The binder covers a largely helical face of the target, a bAvd-like domain-containing protein. Tyrosine, tryptophan and small aliphatic side chains form a hydrophobic centre, bordered by charged residues, many of them arginines. A 66-residue minibinder lays two helices across this surface.

Target sequence: MEDLKIRRKCEEMIAYGYVALRQFPKFERHVLAAEIRGSMWGVLRLIVVCNKRYHKKTTMQDLDAELDLLRSQVRTAFALQYIDLKKYETWSRHIDEIGRMIGGWFKSLSRGAGDA

Starting binder: QSELTALLIEFEMVQELMMDLLKDAEDEGDPEKAAELKKDFAEVMADMAEDIEEEEEEEEEEEEEQ

In silico complex, binder last:
């Protein structure tokens, strides 16, 4: 239930990310844009892996770290002026929403959701 | 595994993602979201197709130089 909502929000973020990446200069296609695409799909992969695992703590830590990397990459894209303020704010809201959902998921496991 | 193969795989992954989101928006009866997704989908996939064409040209040029 919660994993389906987090996964859907991540998918929506990835779709938005591809829209924003259209504005990047072509020389970044295989550099920063490629790194961001990898990080976005990496977040989705870690959500799926986390849902499949019995012991989730390490995978959730990796997920949190990957999301922080993505946040930093998006901020870098804004600092380099590859995306405008509106796209930066919208993309960051997607990322922050996913982060809040992951935080809630982790707290649920930590407060007595069993041995997970 | 060539860079072209990687781009084709990514193209298919993004296409599936966008189609799933569009289907969900249509099933929810949200025509504004569906219309926005259709526009975004068309533009993203066109750009990715251009990237694939450019990679094909680069690989052809490399082969001709050999």
């Amino acid at each position: 239930m919660e994993d389906l909502k987090i996964r859907r929000k991540c998918e929506e973020m990835i779709a938005y990310g591809y829209v924003a990446l259209r504005q990047f200069p072509k020389f970044e296609r295989h550099v920063l844009a490629a790194e961001i695409r990898g990080s976005m799909w990496g977040v989705l992969r870690l959500i799926v892996v986390c849902n499949k695992r019995y012991h989730k703590k390490t995978t959730m830590q990796d997920l949190d770290a990957e999301l922080d990397l993505l946040r930093s990459q998006v901020r870098t894209a804004f600092a380099l002026q590859y995306i405008d303020l509106k796209k930066y704010e919208t993309w960051s809201r997607h990322i922050d929403e996913i982060g809040r959902m992951i935080g809630g998921w982790f707290k649920s496991l930590s407060r007595g959701a069993g041995d997970a | 595994q060539s860079e072209l193969t990687a781009l084709l795989i990514e193209f298919e992954m993004v296409q599936e993602l966008m189609m799933d989101l569009l289907k969900d928006a249509e099933d929810e009866g949200d025509p504004e979201k569906a219309a926005e997704l259709k526009k975004d989908f068309a533009e993203v996939m066109a750009d990715m197709a251009e990237d694939i064409e450019e990679e094909e040209e680069e690989e052809e040029e490399e082969e001709e130089e050999q």

Structures and binding changes alike are computed, coming from a model's assessment of each variant's interface rather than from experiment. Each round mutates the parent, the best design so far.

## Round 1: Glu43

Glu43→Ile, in the binder's second helix, is predicted to be tolerated. Isoleucine gives up the salt bridge to target Arg22 but still lies against that side chain, so this charge pair appears dispensable. The parent stays.

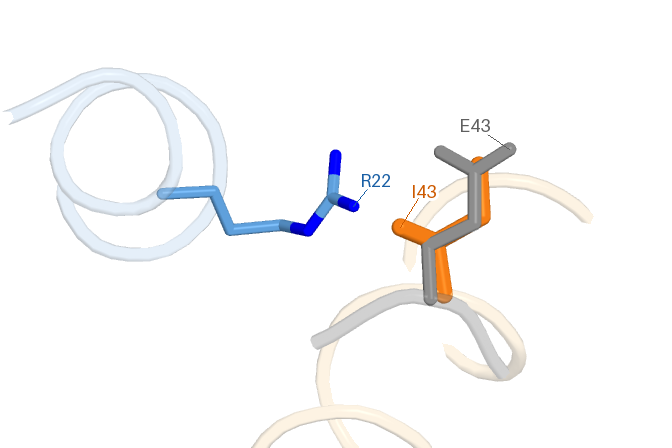
Glu43→Ile beside target Arg22, with the old side chain gray, the new one orange and target residues blue. The close-ups each come from a single predicted structure, whose polar contacts are dashed; the discussion ignores those that don't recur across predictions.

## Round 2: Asp24, Lys33 and Asp40

With Asp24→Gln, Lys33→His and Asp40→Val, predicted affinity decreases sharply. Gln24 and His33 only graze target Arg8 and Glu12, where their predecessors formed salt bridges, while Val40 keeps the contact with target Val19. Losing charge pairs at this end of the site may be the cost, though no single mutation can be blamed. None is kept.

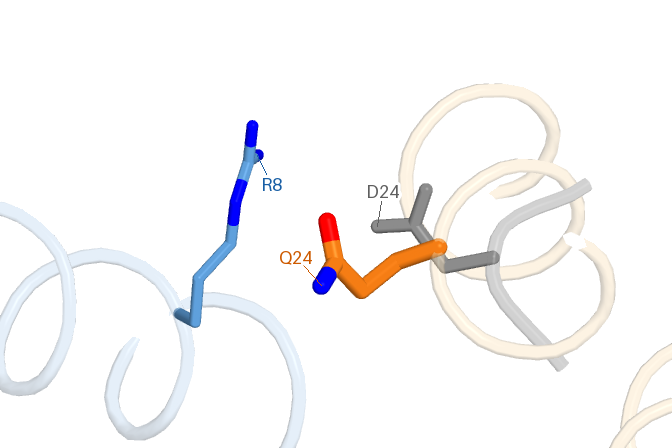
Asp24→Gln with target Arg8.

## Round 3: Leu21, Glu54 and Glu55

The modelled interaction gets weaker with Leu21→Phe, Glu54→Gln and Glu55→Asp. Phe21, on the first helix, still meets target Glu11 and Glu12, but also reaches target Ala15, which binder Met18 no longer touches. Gln54 loses the salt bridges to target Lys26 and Arg29, and position 55 makes no lasting contact either way. The parent is unchanged.

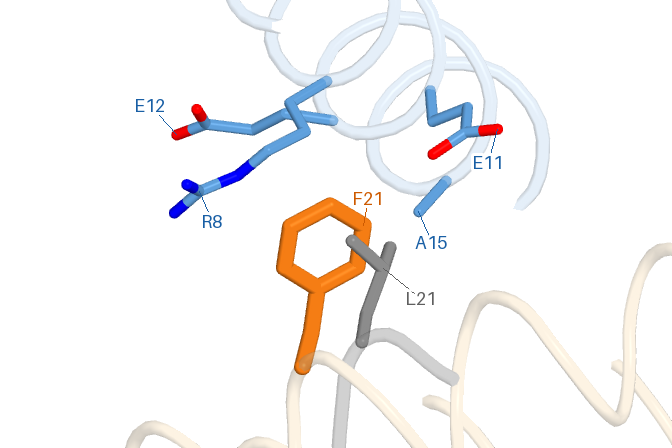
Leu21→Phe among target Arg8, Glu11, Glu12 and Ala15.

## Round 4: Glu54

Glu54→Gln alone leaves predicted affinity about level and is not adopted. The neutral amide merely brushes target Lys26, and the salt bridges to it and to target Arg29 disappear. Since that costs little, the previous decline more likely involves the phenylalanine.

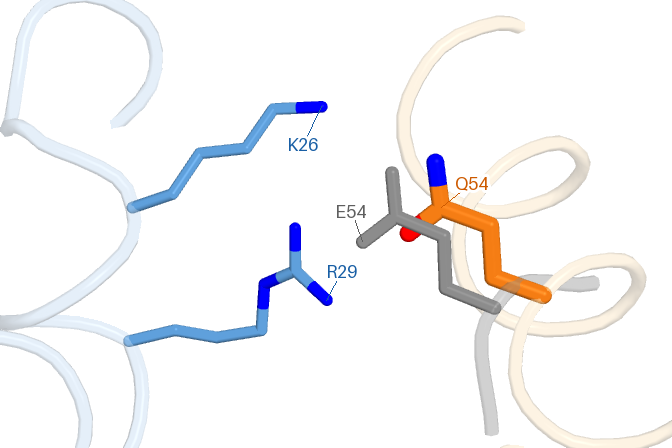
Glu54→Gln near target Lys26 and Arg29.

## Round 5: Asp47

Asp47→Glu is predicted to be neutral. The longer acid preserves the packing and salt bridge with target Arg22, whose flexible side chain can presumably accommodate either length. Asp47 remains.

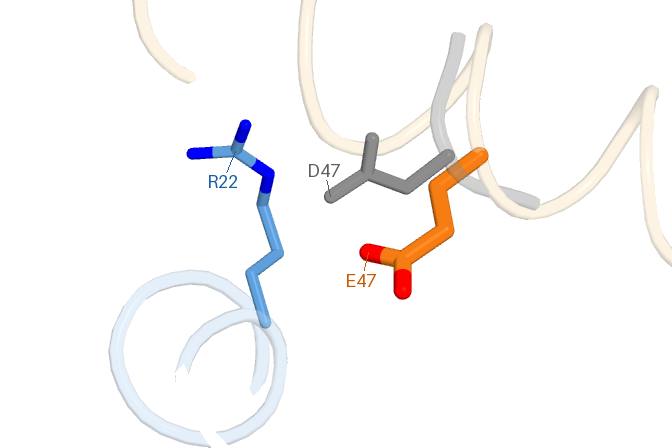
Asp47→Glu beside target Arg22.

## Round 6: Asp40

Asp40→Ser makes no appreciable difference to the modelled interaction. Aspartate rests against target Val19, whereas the smaller serine hardly reaches it, suggesting that this contact contributes little. The parent stands.

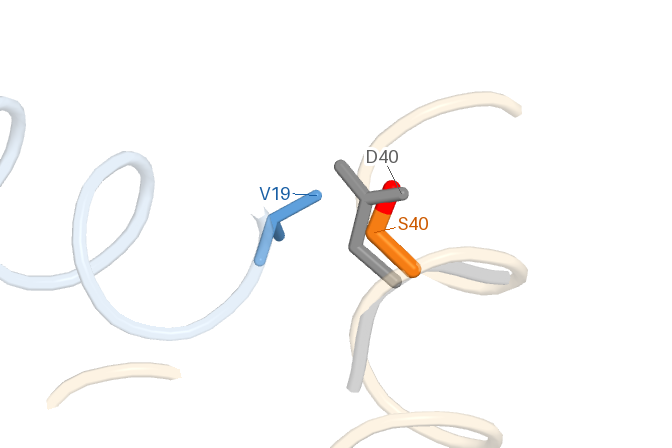
Asp40→Ser next to target Val19.

## Round 7: Leu7

Leu7→Met, early in the first helix, is predicted to be advantageous. Neither side chain makes a steady contact with the target, so the contacts do not explain the gain. This variant becomes the parent.

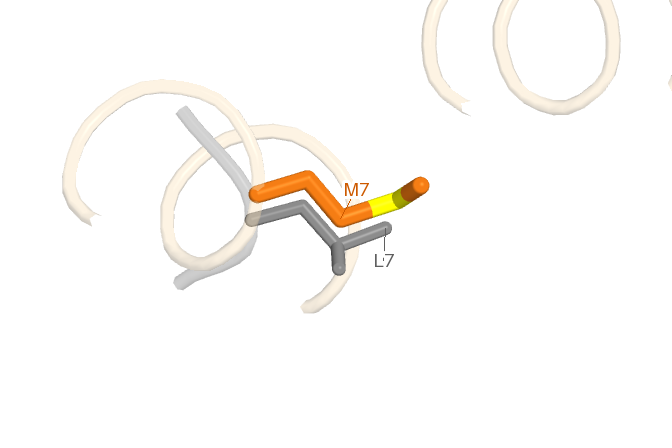
Leu7→Met, with no target residue close enough to draw.

## Round 8: Glu3, Met48 and Asp51

Together, Glu3→Met, Met48→Leu and Asp51→Glu are predicted to be tolerated. Met3 drops a hydrogen bond to His30, in a target loop. The other changes are conservative: Leu48 still lies against target Tyr18, and Glu51 still pairs with target Arg29. The set is not carried forward.

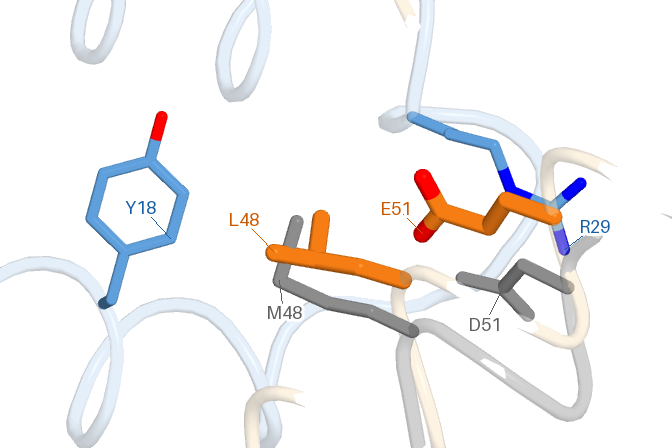
Asp51→Glu and Met48→Leu with target Tyr18 and Arg29.

## Round 9: Met18

Predicted affinity increases with Met18→Phe. Both side chains sit on target Ala15, so no new partner accounts for it. Alanine's small methyl group leaves room above the target helix, which a broad, rigid ring may fill better than a flexible methionine. Phe18 joins the parent.

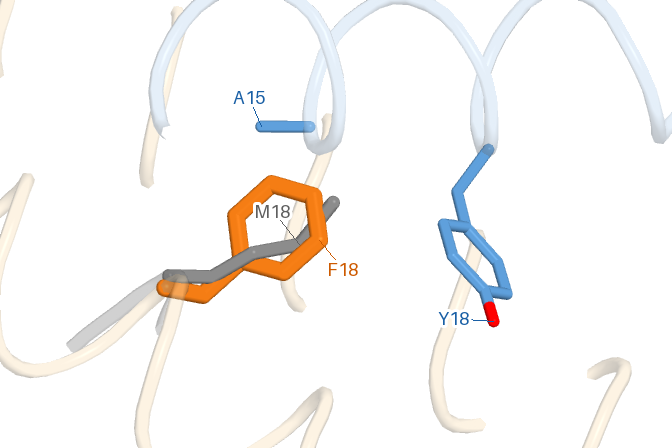
Met18→Phe with target Ala15 and Tyr18.

## Round 10: Val14

Val14→Ile is predicted to be damaging. Isoleucine keeps valine's contact with target Tyr18 and extends to target Trp41, while binder Leu17 loses its hold on that tryptophan. The extra methyl group may be crowding out a useful neighbour. Valine is retained.

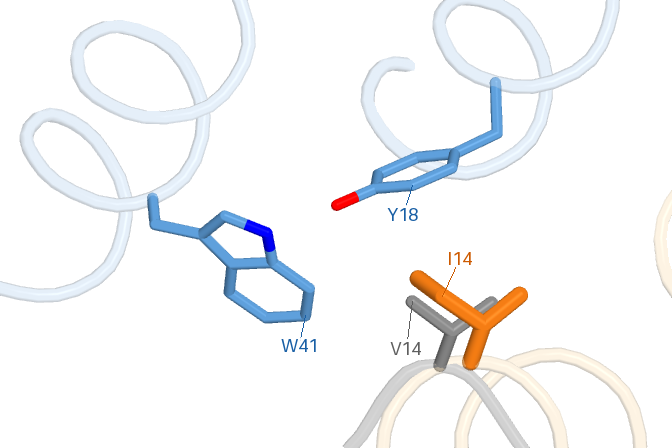
Val14→Ile with target Tyr18 and Trp41.

## Round 11: Leu21

With Leu21→Met, predicted affinity is much lower. In the parent, leucine nestles against target Arg8, Glu11 and Glu12, probably using their aliphatic stems. Methionine leaves Arg8 and Glu11 and shifts toward target Ala15, which phenylalanine also reached in round 3. Leucine's compact, branched shape seems to suit this spot, and it stays.

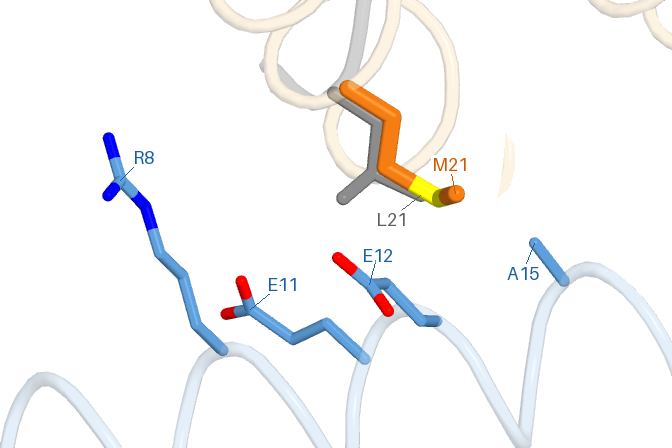
Leu21→Met among target Arg8, Glu11, Glu12 and Ala15.

## Round 12: Leu17

Leu17→Ala weakens the modelled interaction. Leucine spans target Glu11, Ile14, Ala15 and Trp41, but alanine reaches only Glu11. Binder Asp20 also comes close to that glutamate, so charge repulsion may compound the loss of hydrophobic burial. The parent keeps Leu17.

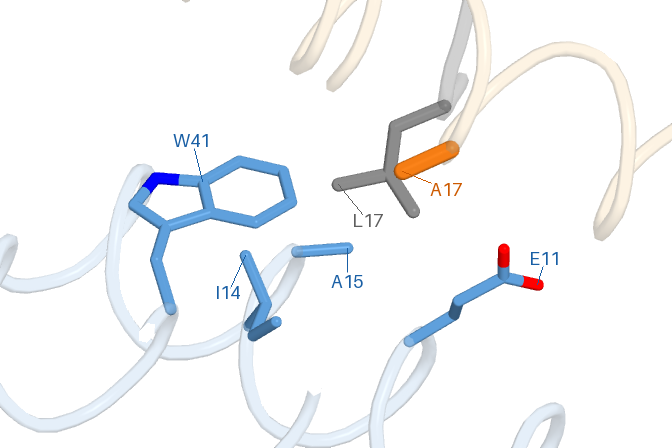
Leu17→Ala facing target Glu11, Ile14, Ala15 and Trp41.

## Round 13: Glu10, Val14 and Glu43

Combining Glu10→Asp, Val14→Ile and Glu43→Asp leaves predicted affinity essentially unchanged. Asp10 preserves the hydrogen bond to target Tyr18 and the salt bridge to target Arg37, and Asp43 still pairs with target Arg22. This time Ile14 meets Tyr18 without reaching target Trp41 or displacing binder Leu17, so its earlier penalty appears to depend on context. The parent is retained.

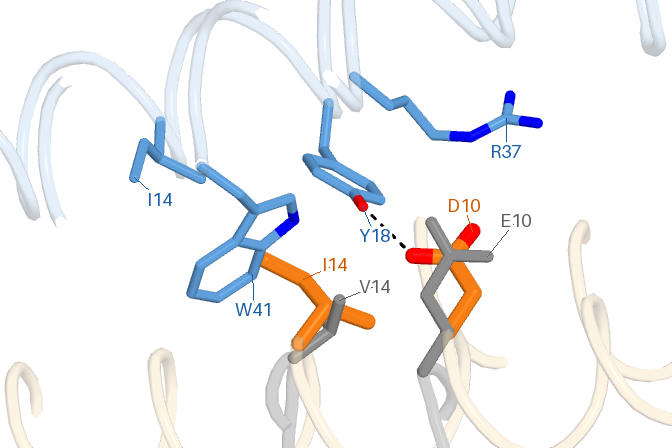
Glu10→Asp and Val14→Ile with target Ile14, Tyr18, Arg37 and Trp41.

## Round 14: Glu3

Glu3→Ala is predicted to be tolerated. In this parent the glutamate only skims target His30, so alanine, which makes no lasting contact, has little to lose. It is not taken up.

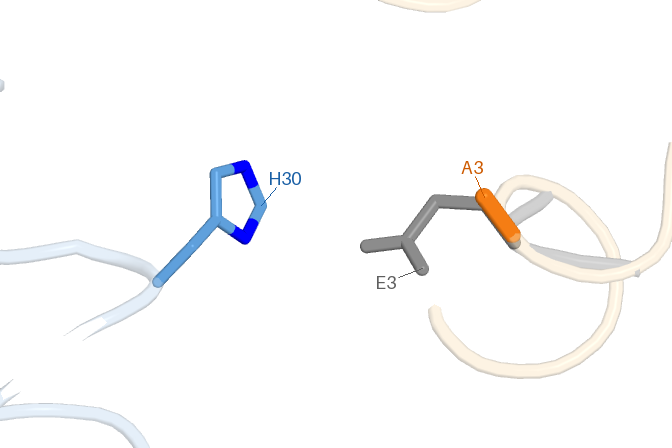
Glu3→Ala near target His30.

## Round 15: Glu3, Lys33 and Asp51

The modelled interaction gets stronger with Glu3→Asn, Lys33→Ser and Asp51→Lys. Asn3 settles against target His30 and hydrogen bonds to it, while Ser33 abandons the salt bridge to target Glu12. Lys51 still lies along target Arg29, but now sets a positive charge beside it.

Elsewhere, binder Glu10 packs against target Arg37, binder Glu58 pairs with target Lys26, and binder Asp47 loses its salt bridge to target Arg22. The gain cannot be assigned to any one mutation, and all three pass into the parent.

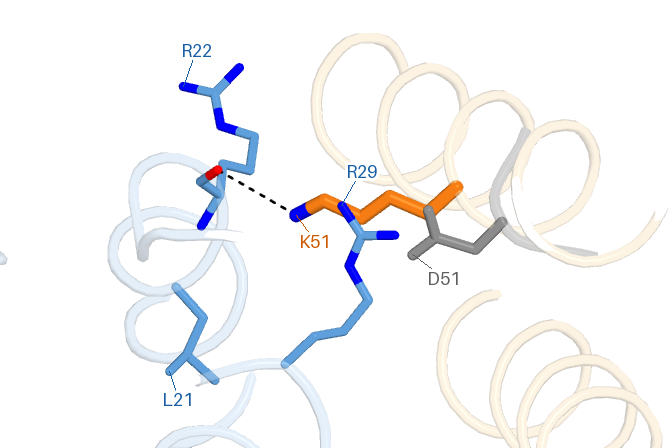
Asp51→Lys with target Leu21, Arg22 and Arg29.

## Round 16: Asn3

Asn3→Leu has little effect on predicted affinity. Leucine stays against target His30 without the hydrogen bond, which therefore seems inessential. At the far end, target Arg8 trades binder Leu21 and Asp24 for a salt bridge with binder Glu28. Asn3 remains.

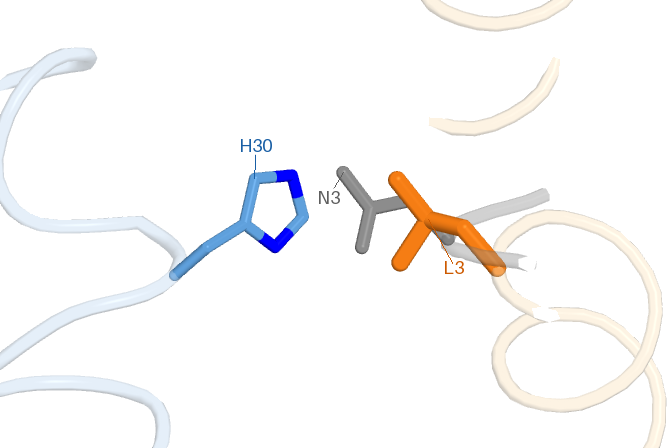
Asn3→Leu beside target His30.

## Round 17: Asn3, Glu10 and Lys51

Predicted affinity decreases with Asn3→Leu, Glu10→Asp and Lys51→Asp. Leu3 again rests on target His30, and Asp51 restores the salt bridge to target Arg29. Unlike in round 13, Asp10 loses target Tyr18 and scarcely reaches target Arg37.

Leu3 was tolerated alone, so the shortened acid or the charge reversal is the likelier cause. The decline comes despite further salt bridges from binder Asp47 to target Arg22 and binder Glu54 to target Lys26. The parent stays.

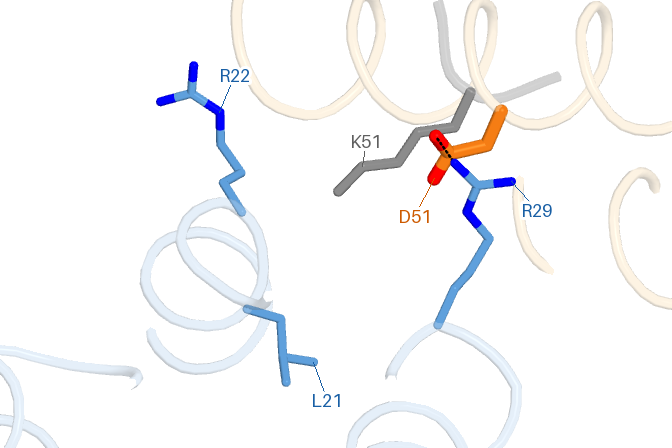
Lys51→Asp with target Leu21, Arg22 and Arg29.

## What this target wants from a binder

The best design comes from round 15 and carries Glu3→Asn, Leu7→Met, Met18→Phe, Lys33→Ser and Asp51→Lys. Its interface is confidently modelled, and its predicted affinity is far higher than that of the starting design.

Final binder: QSNLTAMLIEFEMVQELFMDLLKDAEDEGDPESAAELKKDFAEVMADMAEKIEEEEEEEEEEEEEQ

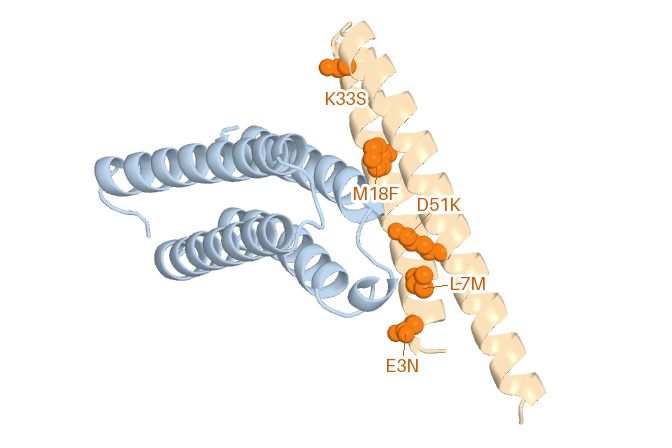
The final complex, with the target pale blue, the binder pale orange and side chains that differ from the start as orange spheres.

The predictions favor a closely fitted hydrophobic stripe on the binder's first helix: Val14 on target Tyr18, Leu17 reaching target Ile14 and Trp41, Phe18 over target Ala15, and Leu21 against target Arg8, Glu11 and Glu12. Binder Met13 adds cover on Trp41, and Val44 and Met48 meet Tyr18 from the second helix. Met7 is also favored, for reasons the contacts do not reveal.

Among the binder's polar positions, glutamate at 10 reaches target Tyr18 and Arg37 more reliably than aspartate, and an acid near target Arg8 looks worth keeping. Positions 3, 40, 43, 47 and 54 accept substitutions, and restoring charge pairs along the second helix does not guarantee a predicted gain. The models argue against shrinking Leu17, replacing Leu21 with methionine or probably phenylalanine, enlarging Val14 where it crowds Leu17, and removing the salt bridges to target Arg8 and Glu12 together.